# Interface mutations in a nanobody designed against the ribonuclease P protein

The starting design is a 120-residue nanobody (VHH) modelled against the protein component of ribonuclease P from Marinobacter nauticus. All three of its CDR loops meet the target, spanning a helix, neighbouring strands and nearby loops.

Target sequence: MKALTFPKSHRLLKPSDYSRVFNDVTLKVPHRNFLILASANSLGHARVGLIFSKKNLRLAVQRNRIKRQVRETFRLQPDLPGLDIIVLGRQGLDRLDNDTVRSSLNDLWHRVKKKYRQSTPDQSVGNPRGTE

Starting design: QVQLVESGGGLVQAGGSLRLSCAASGSIFDILEMGWYRQAPGKQRELVAAIIAAGGTRYGDFVKGRFTISRGNAKNTVYLQMNSLSVEDTAVYYCAALILDRNVRYNTYWGQGTQVTVSS

Predicted structure:
Amino acid sequence: MKALTFPKSHRLLKPSDYSRVFNDVTLKVPHRNFLILASANSLGHARVGLIFSKKNLRLAVQRNRIKRQVRETFRLQPDLPGLDIIVLGRQGLDRLDNDTVRSSLNDLWHRVKKKYRQSTPDQSVGNPRGTE
Amino acid sequence: QVQLVESGGGLVQAGGSLRLSCAASGSIFDILEMGWYRQAPGKQRELVAAIIAAGGTRYGDFVKGRFTISRGNAKNTVYLQMNSLSVEDTAVYYCAALILDRNVRYNTYWGQGTQVTVSS
Repeated sequence: MKALTFPKSHRLLKPSDYSRVFNDVTLKVPHRNFLILASANSLGHARVGLIFSKKNLRLAVQRNRIKRQVRETFRLQPDLPGLDIIVLGRQGLDRLDNDTVRSSLNDLWHRVKKKYRQSTPDQSVGNPRGTE
Repeated sequence: QVQLVESGGGLVQAGGSLRLSCAASGSIFDILEMGWYRQAPGKQRELVAAIIAAGGTRYGDFVKGRFTISRGNAKNTVYLQMNSLSVEDTAVYYCAALILDRNVRYNTYWGQGTQVTVSS
């Protein structure tokens, strides 16, 4: 069991980290209230960066609430692949309660893992299970 | 449907300063990254400076603290303050923005470019 932490090594810290993902998106997971953009990395683990604009989340308390939910759900994911992941907030996000936000994010993490498996055929050779 | 408008280029003596501005307009849901690239004749286009939506700035290595990118008070506007200009800074400066539309598509948009000429 890996530790359920959120160290700096699991975060996109520099503007250049974000720009690298933007310039080489290999995986995109849309949702009504979120957008996930991701690019493969060579780190052997996932990293996450957050973009929650004041346009979509006017109040700082709302931005902090959603950021906490992203961090908590992210660190609880077993076996996220080696992806640099940007989570963007979209319209209507401030109107969702915590349970809806958490369930939406857990669905998004599942869809990231599923979509990654579909895009890596060497791992699927012999027994492809891209939906799981 | 997206337009980037640059201004502020021109001729300046070495050691001088210029301030470039760029405003983005049109069908914009979010701007993920916005800033400037430059291109001298026969050379590749290179990053000068950019602001990203997550916060923070990027600069090309050649900038060495001489240039500062900032957000403007006007919506979707960035400025590039260029100080201590030298002849090597002579180039066409292009505003660029990575823009997300409402259909979850994103593209990089480029301005027409503004000439900066530094005389010795």

Residues are numbered sequentially along each chain, not by an antibody scheme. In CDR1, the F29 backbone hydrogen-bonds to target K55, L32 lies against target F22 and L88, and E33 hydrogen-bonds to target S19. In CDR2, I52 rests on target P15 and Y18, A53 and A54 meet target I51, and R58 runs along the helix to bond with target S19. In CDR3, L98 contacts target F22, L100 and V104 contact target L35, and Y106 contacts target V25.

All structures and effects described here come from computation, not experiment. Each design is built from the best so far, called the working design, and compared with it. Mutations are always in the binder.

## D30G/A54V

Under D30G/A54V, predicted affinity moves downward. Beforehand, D30 only brushes target S53, N56 and G89, while A54 sits against target Y18 and I51. The variant cannot be placed reliably, so its contacts offer no explanation. Valine may crowd the site, or glycine may loosen CDR1. The starting design remains the working design.

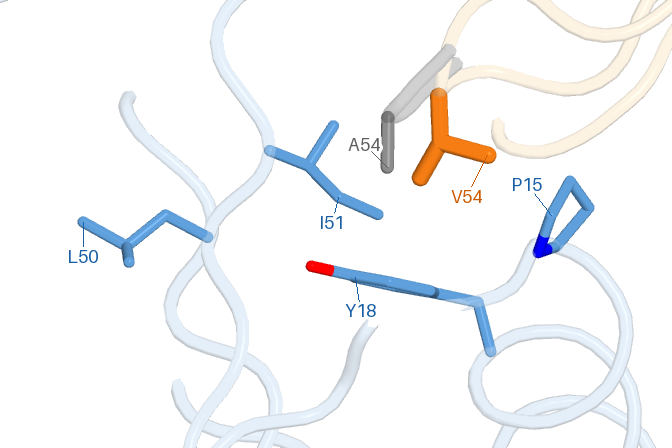
A54V near target P15, Y18, L50 and I51, with the old side chain gray, the new one orange and target residues blue. In every panel, a dashed line is a polar contact in that particular model; a bond that most other predictions lack is treated as absent in the text.

## D30E/Y106I

Incorporating D30E/Y106I is predicted to boost affinity greatly. One methylene longer than aspartate, E30 forms a salt bridge with target K55, which D30 apparently cannot reach. I106 gives up the tyrosine's packing against target V25 and only grazes target F22, V25 and L37. Elsewhere, binder V104 gains contact with target K28, and binder A54 loses target I51. The salt bridge is a plausible source of the gain, though neither mutation is tested alone. Both enter the working design.

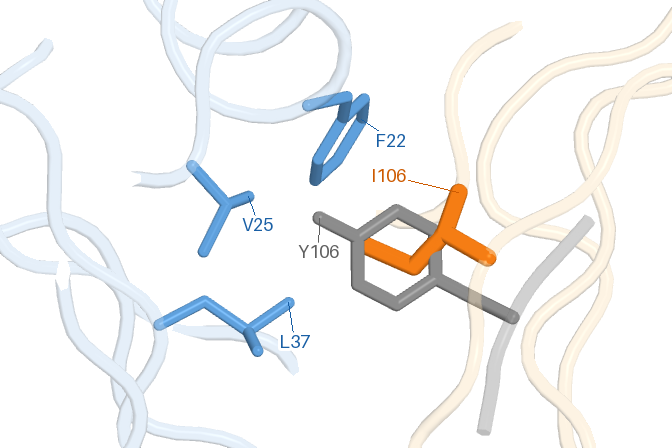
Y106I beside target F22, V25 and L37.

## I52L/A53K

As far as modelled binding goes, I52L/A53K is strongly detrimental. In the working design, I52 covers target P15 and Y18, and A53 touches target I51. No dependable pose emerges for the variant. A long, charged lysine may fit poorly beside target I51, or leucine's different branching may spoil the fit to the helix. The pair is dropped.

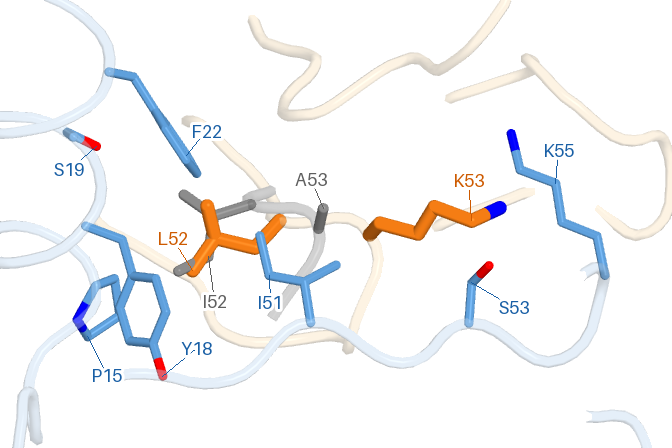
I52L/A53K laid onto the earlier design's pose, with target P15, Y18, F22, I51 and K55.

## E30Q

If we introduce E30Q, we expect looser binding. The salt bridge to target K55 disappears, leaving Q30 in faint contact with target I51, S53 and L88. Binder I52 gains target F22, while binder V104 loses its packing against target K28. Because glutamine is nearly the size of glutamate, the result suggests that the negative charge matters. E30 stays.

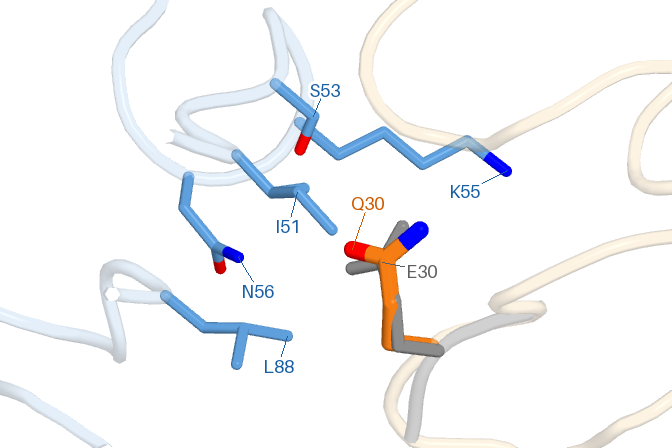
E30Q among target I51, S53, K55, N56 and L88.

## E30R

Under E30R, computed affinity falls. The nanobody adopts a different pose, in which R30 lies against target F22 and the bridge to target K55 is gone. Repulsion between arginine and that lysine probably disfavors the earlier arrangement. The working design is unchanged.

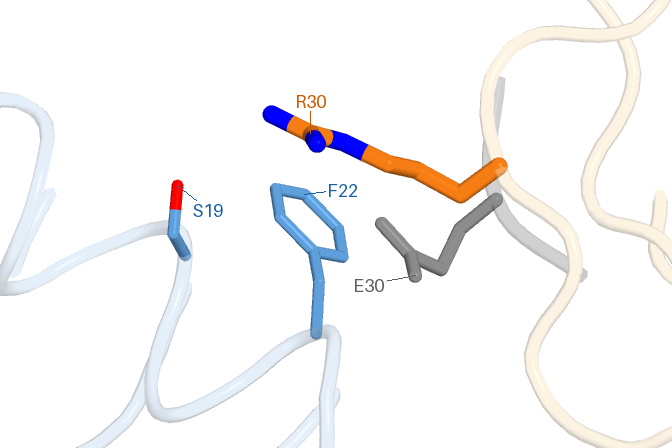
E30R near target S19 and F22, with the old binder laid onto the new pose.

## E33Y/R58N

Incorporating E33Y/R58N is expected to reduce affinity. Y33 trades the glutamate's hydrogen bond to target S19 for one to target N23 and a contact with target F22. N58 still touches target P15 and bonds to target S19, but no longer packs against the serine. Binder I106 gains target L37, and binder V104 loses packing with target K28. The new interactions apparently do not repay the losses, and neither mutation is kept.

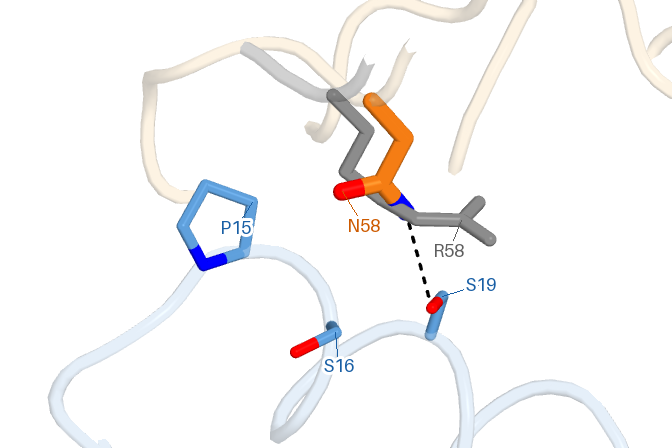
R58N beside target P15, S16 and S19.

## R58H

For predicted binding to the target, R58H is detrimental. Histidine preserves the contact with target P15 and the hydrogen bond to target S19, but loses arginine's packing against that serine. Again, binder I106 gains target L37 while binder V104 loses packing with target K28. The shorter side chain may cover the helix less well in this setting. The working design retains R58.

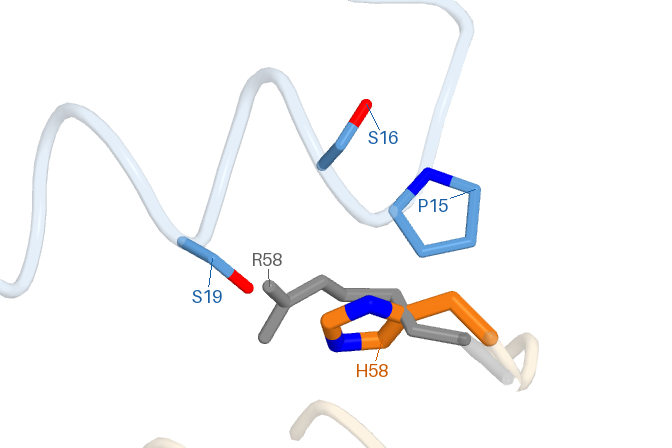
R58H beside target P15, S16 and S19.

## I52P/R58N

If we introduce I52P/R58N, the prediction is much looser binding. The pose shifts, and P52 holds target P15 but loses target Y18. N58 contacts target P15 and S16, with hydrogen bonds to the S16 backbone and to S19. Proline may both leave the tyrosine uncovered and distort CDR2, although its effect cannot be separated from that of N58. Both are discarded.

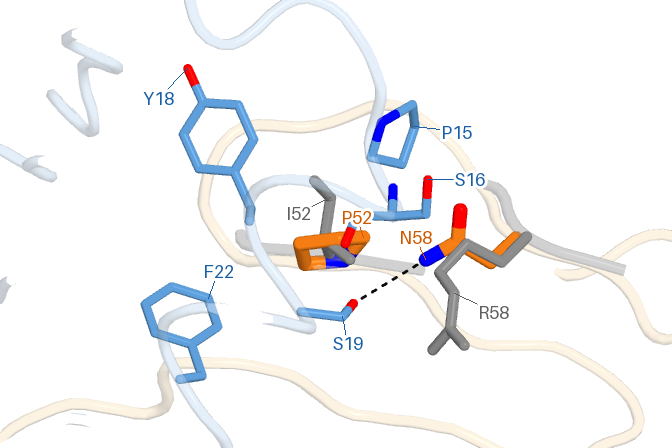
I52P/R58N with target P15, S16, Y18, S19 and F22.

## F29S/I52A

Under F29S/I52A, modelled affinity drops sharply. S29 keeps the backbone hydrogen bond to target K55 but lacks the ring that lay against target R90. A52 scarcely reaches target P15 and loses target Y18, and binder V104 loses packing with target K28. Both mutations remove hydrophobic surface, so either could be responsible. Neither is carried forward.

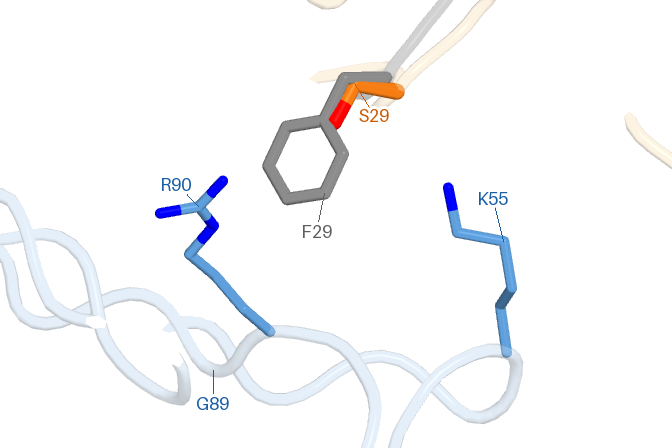
F29S near target K55, G89 and R90.

## L32M/I52Y

Incorporating L32M/I52Y is predicted to reduce affinity severely. L32 and I52 normally lie along the target helix, the first at F22 and the second at P15 and Y18. The variant has no reliable placement, so crowding by the larger tyrosine is only a possible explanation. The working design stands.

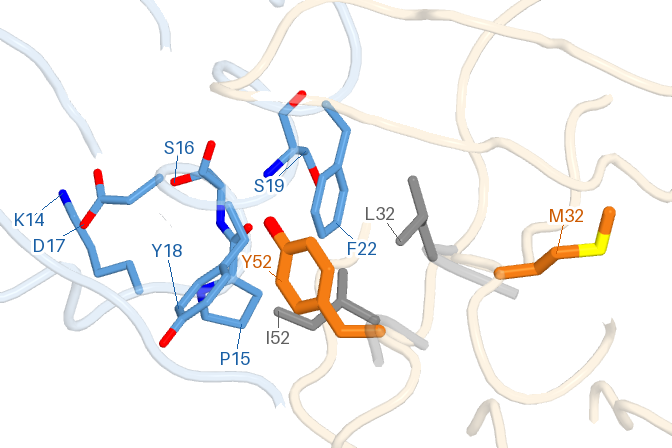
L32M/I52Y laid onto the earlier design's pose, with target K14 through S19 and F22.

## I106V

As far as computed binding goes, I106V is detrimental. I106 lightly touches target F22, V25 and L37, whereas the shorter valine grazes only F22. Binder A54 regains target I51, evidently without compensating. Even loose coverage of this hydrophobic patch seems useful, and I106 is retained.

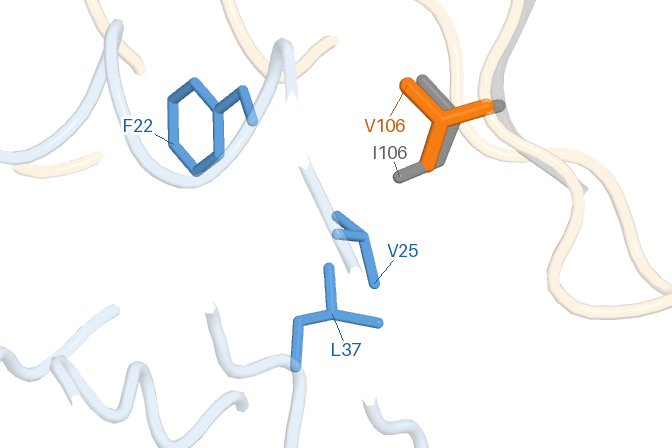
I106V beside target F22, V25 and L37.

## L98W

If we introduce L98W, we expect far looser binding. L98 rests against target F22, and with tryptophan in its place no trustworthy pose is found. The bulky indole may not fit the space that leucine occupies, though there are no contacts to confirm this. L98 stays.

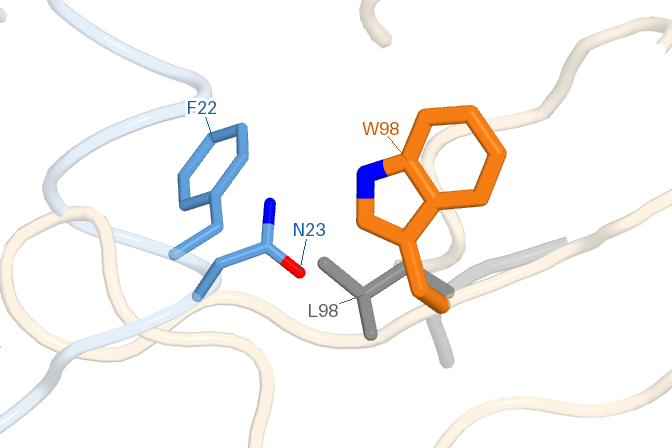
L98W laid onto the earlier design's pose, next to target F22 and N23.

## V104D

Under V104D, predicted affinity moves upward. D104 keeps the backbone hydrogen bond to target K28 and the contact with target L35. It gives up valine's packing against the lysine but adds a salt bridge to target R90, while binder I106 gains target L37. Pairing an acid with this basic loop residue is the likely benefit. V104D joins the working design.

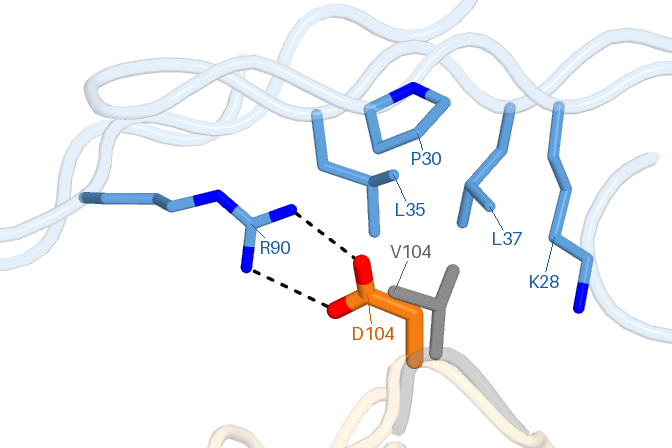
V104D among target K28, P30, L35, L37 and R90.

## A54N/R58H

Incorporating A54N/R58H is expected to boost affinity. N54 exchanges alanine's contact with target Y18 for a hydrogen bond to the backbone of target L50. H58 retains target P15, S16 and the hydrogen bond to S19, losing only the packing against S19. Binder I52 and I106 both settle against target F22, while binder F29 loses target R90 and I106 loses target L37.

R58H alone was unfavorable, which suggests a contribution from N54. That comparison preceded V104D, however, and A54N is not tested alone, so the gain belongs to the pair. Both are carried forward.

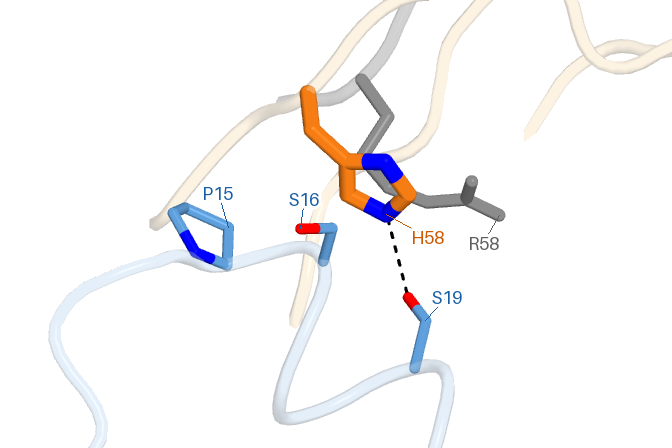
R58H with target P15, S16 and S19.

## I52W

For modelled binding, I52W is highly detrimental. Isoleucine contacts target P15, Y18 and F22, but tryptophan keeps only P15. Binder H58 loses target S16 and its bond to S19, and binder I106 loses target F22. Binder F29 regains target R90 and binder E30 bonds to target S53, without rescuing the design. The large ring probably pushes the nanobody away from the helix. I52 is kept.

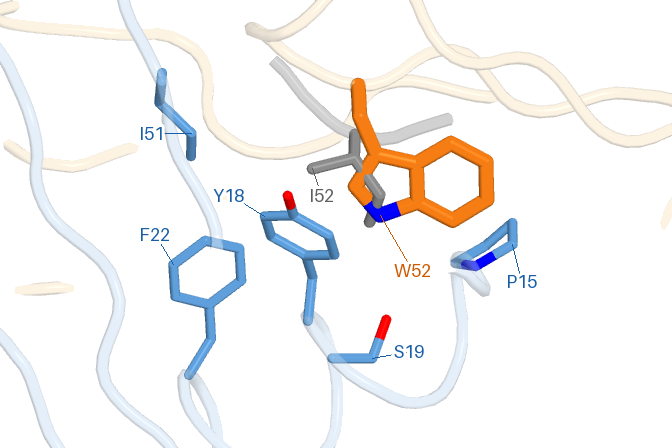
I52W among target P15, Y18, S19, F22 and I51.

## D104F

If we introduce D104F, the prediction is much weaker binding. F104 maintains the backbone bond to target K28 and lies against target P30, L35 and R90, but cannot form the salt bridge. Binder I106 also loses target F22. Added nonpolar contact appears to be a poor substitute for the charge pair, and the ring's bulk may disturb CDR3. D104 remains.

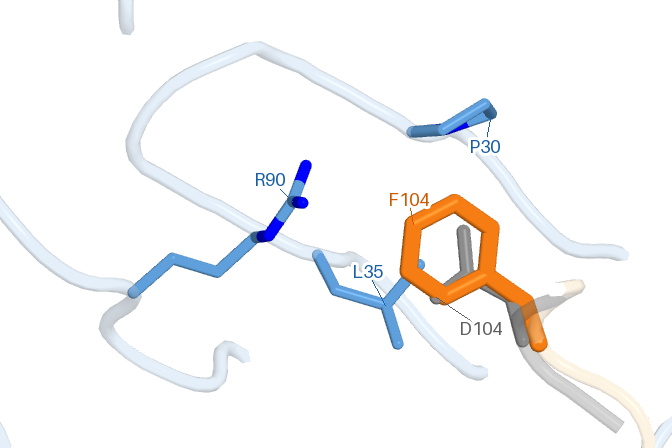
D104F beside target P30, L35 and R90.

## The resulting design: D30E/A54N/R58H/V104D/Y106I

The best design of the series carries D30E/A54N/R58H/V104D/Y106I. It is predicted to bind far better than the starting design, and its interface is modelled with confidence.

Final sequence: QVQLVESGGGLVQAGGSLRLSCAASGSIFEILEMGWYRQAPGKQRELVAAIIANGGTHYGDFVKGRFTISRGNAKNTVYLQMNSLSVEDTAVYYCAALILDRNDRINTYWGQGTQVTVSS

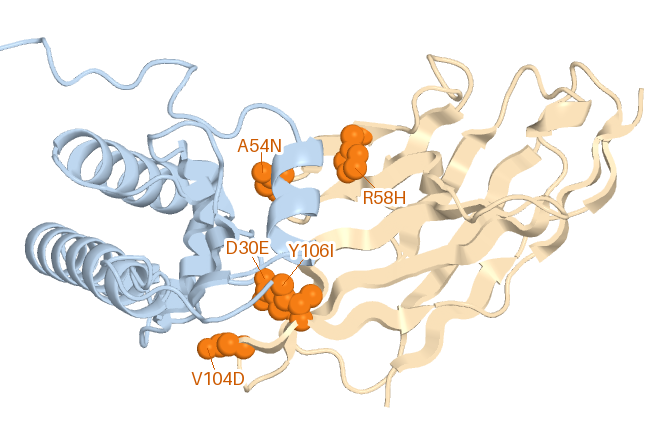
The whole final complex, with the target pale blue, the binder pale orange and side chains that differ from the start as orange spheres.

## What this target wants from a binder

The predictions favor medium-sized aliphatic side chains against the target helix. Binder L32, I52, L98 and I106 gather around target F22, and I52 also covers target P15 and Y18. Every design that replaces I52 fares much worse, although only I52W tests that position alone. At binder position 106, isoleucine is preferred to valine.

They also favor acids facing the target's basic loop residues: glutamate at binder position 30 for target K55, and aspartate at 104 for target R90. Hydrogen bonds complete the interface, from the backbone of binder residues 29 and 104 to target K55 and K28, from binder E33 and H58 to target S19, and from binder N54 to the backbone of target L50. Histidine at 58 is favored only in the design that also carries N54 and D104.

The predictions argue against a neutral or positive residue at binder position 30, tryptophan at 52 or 98, and phenylalanine at 104. At this site, they reward matched charges and close-fitting side chains over added bulk.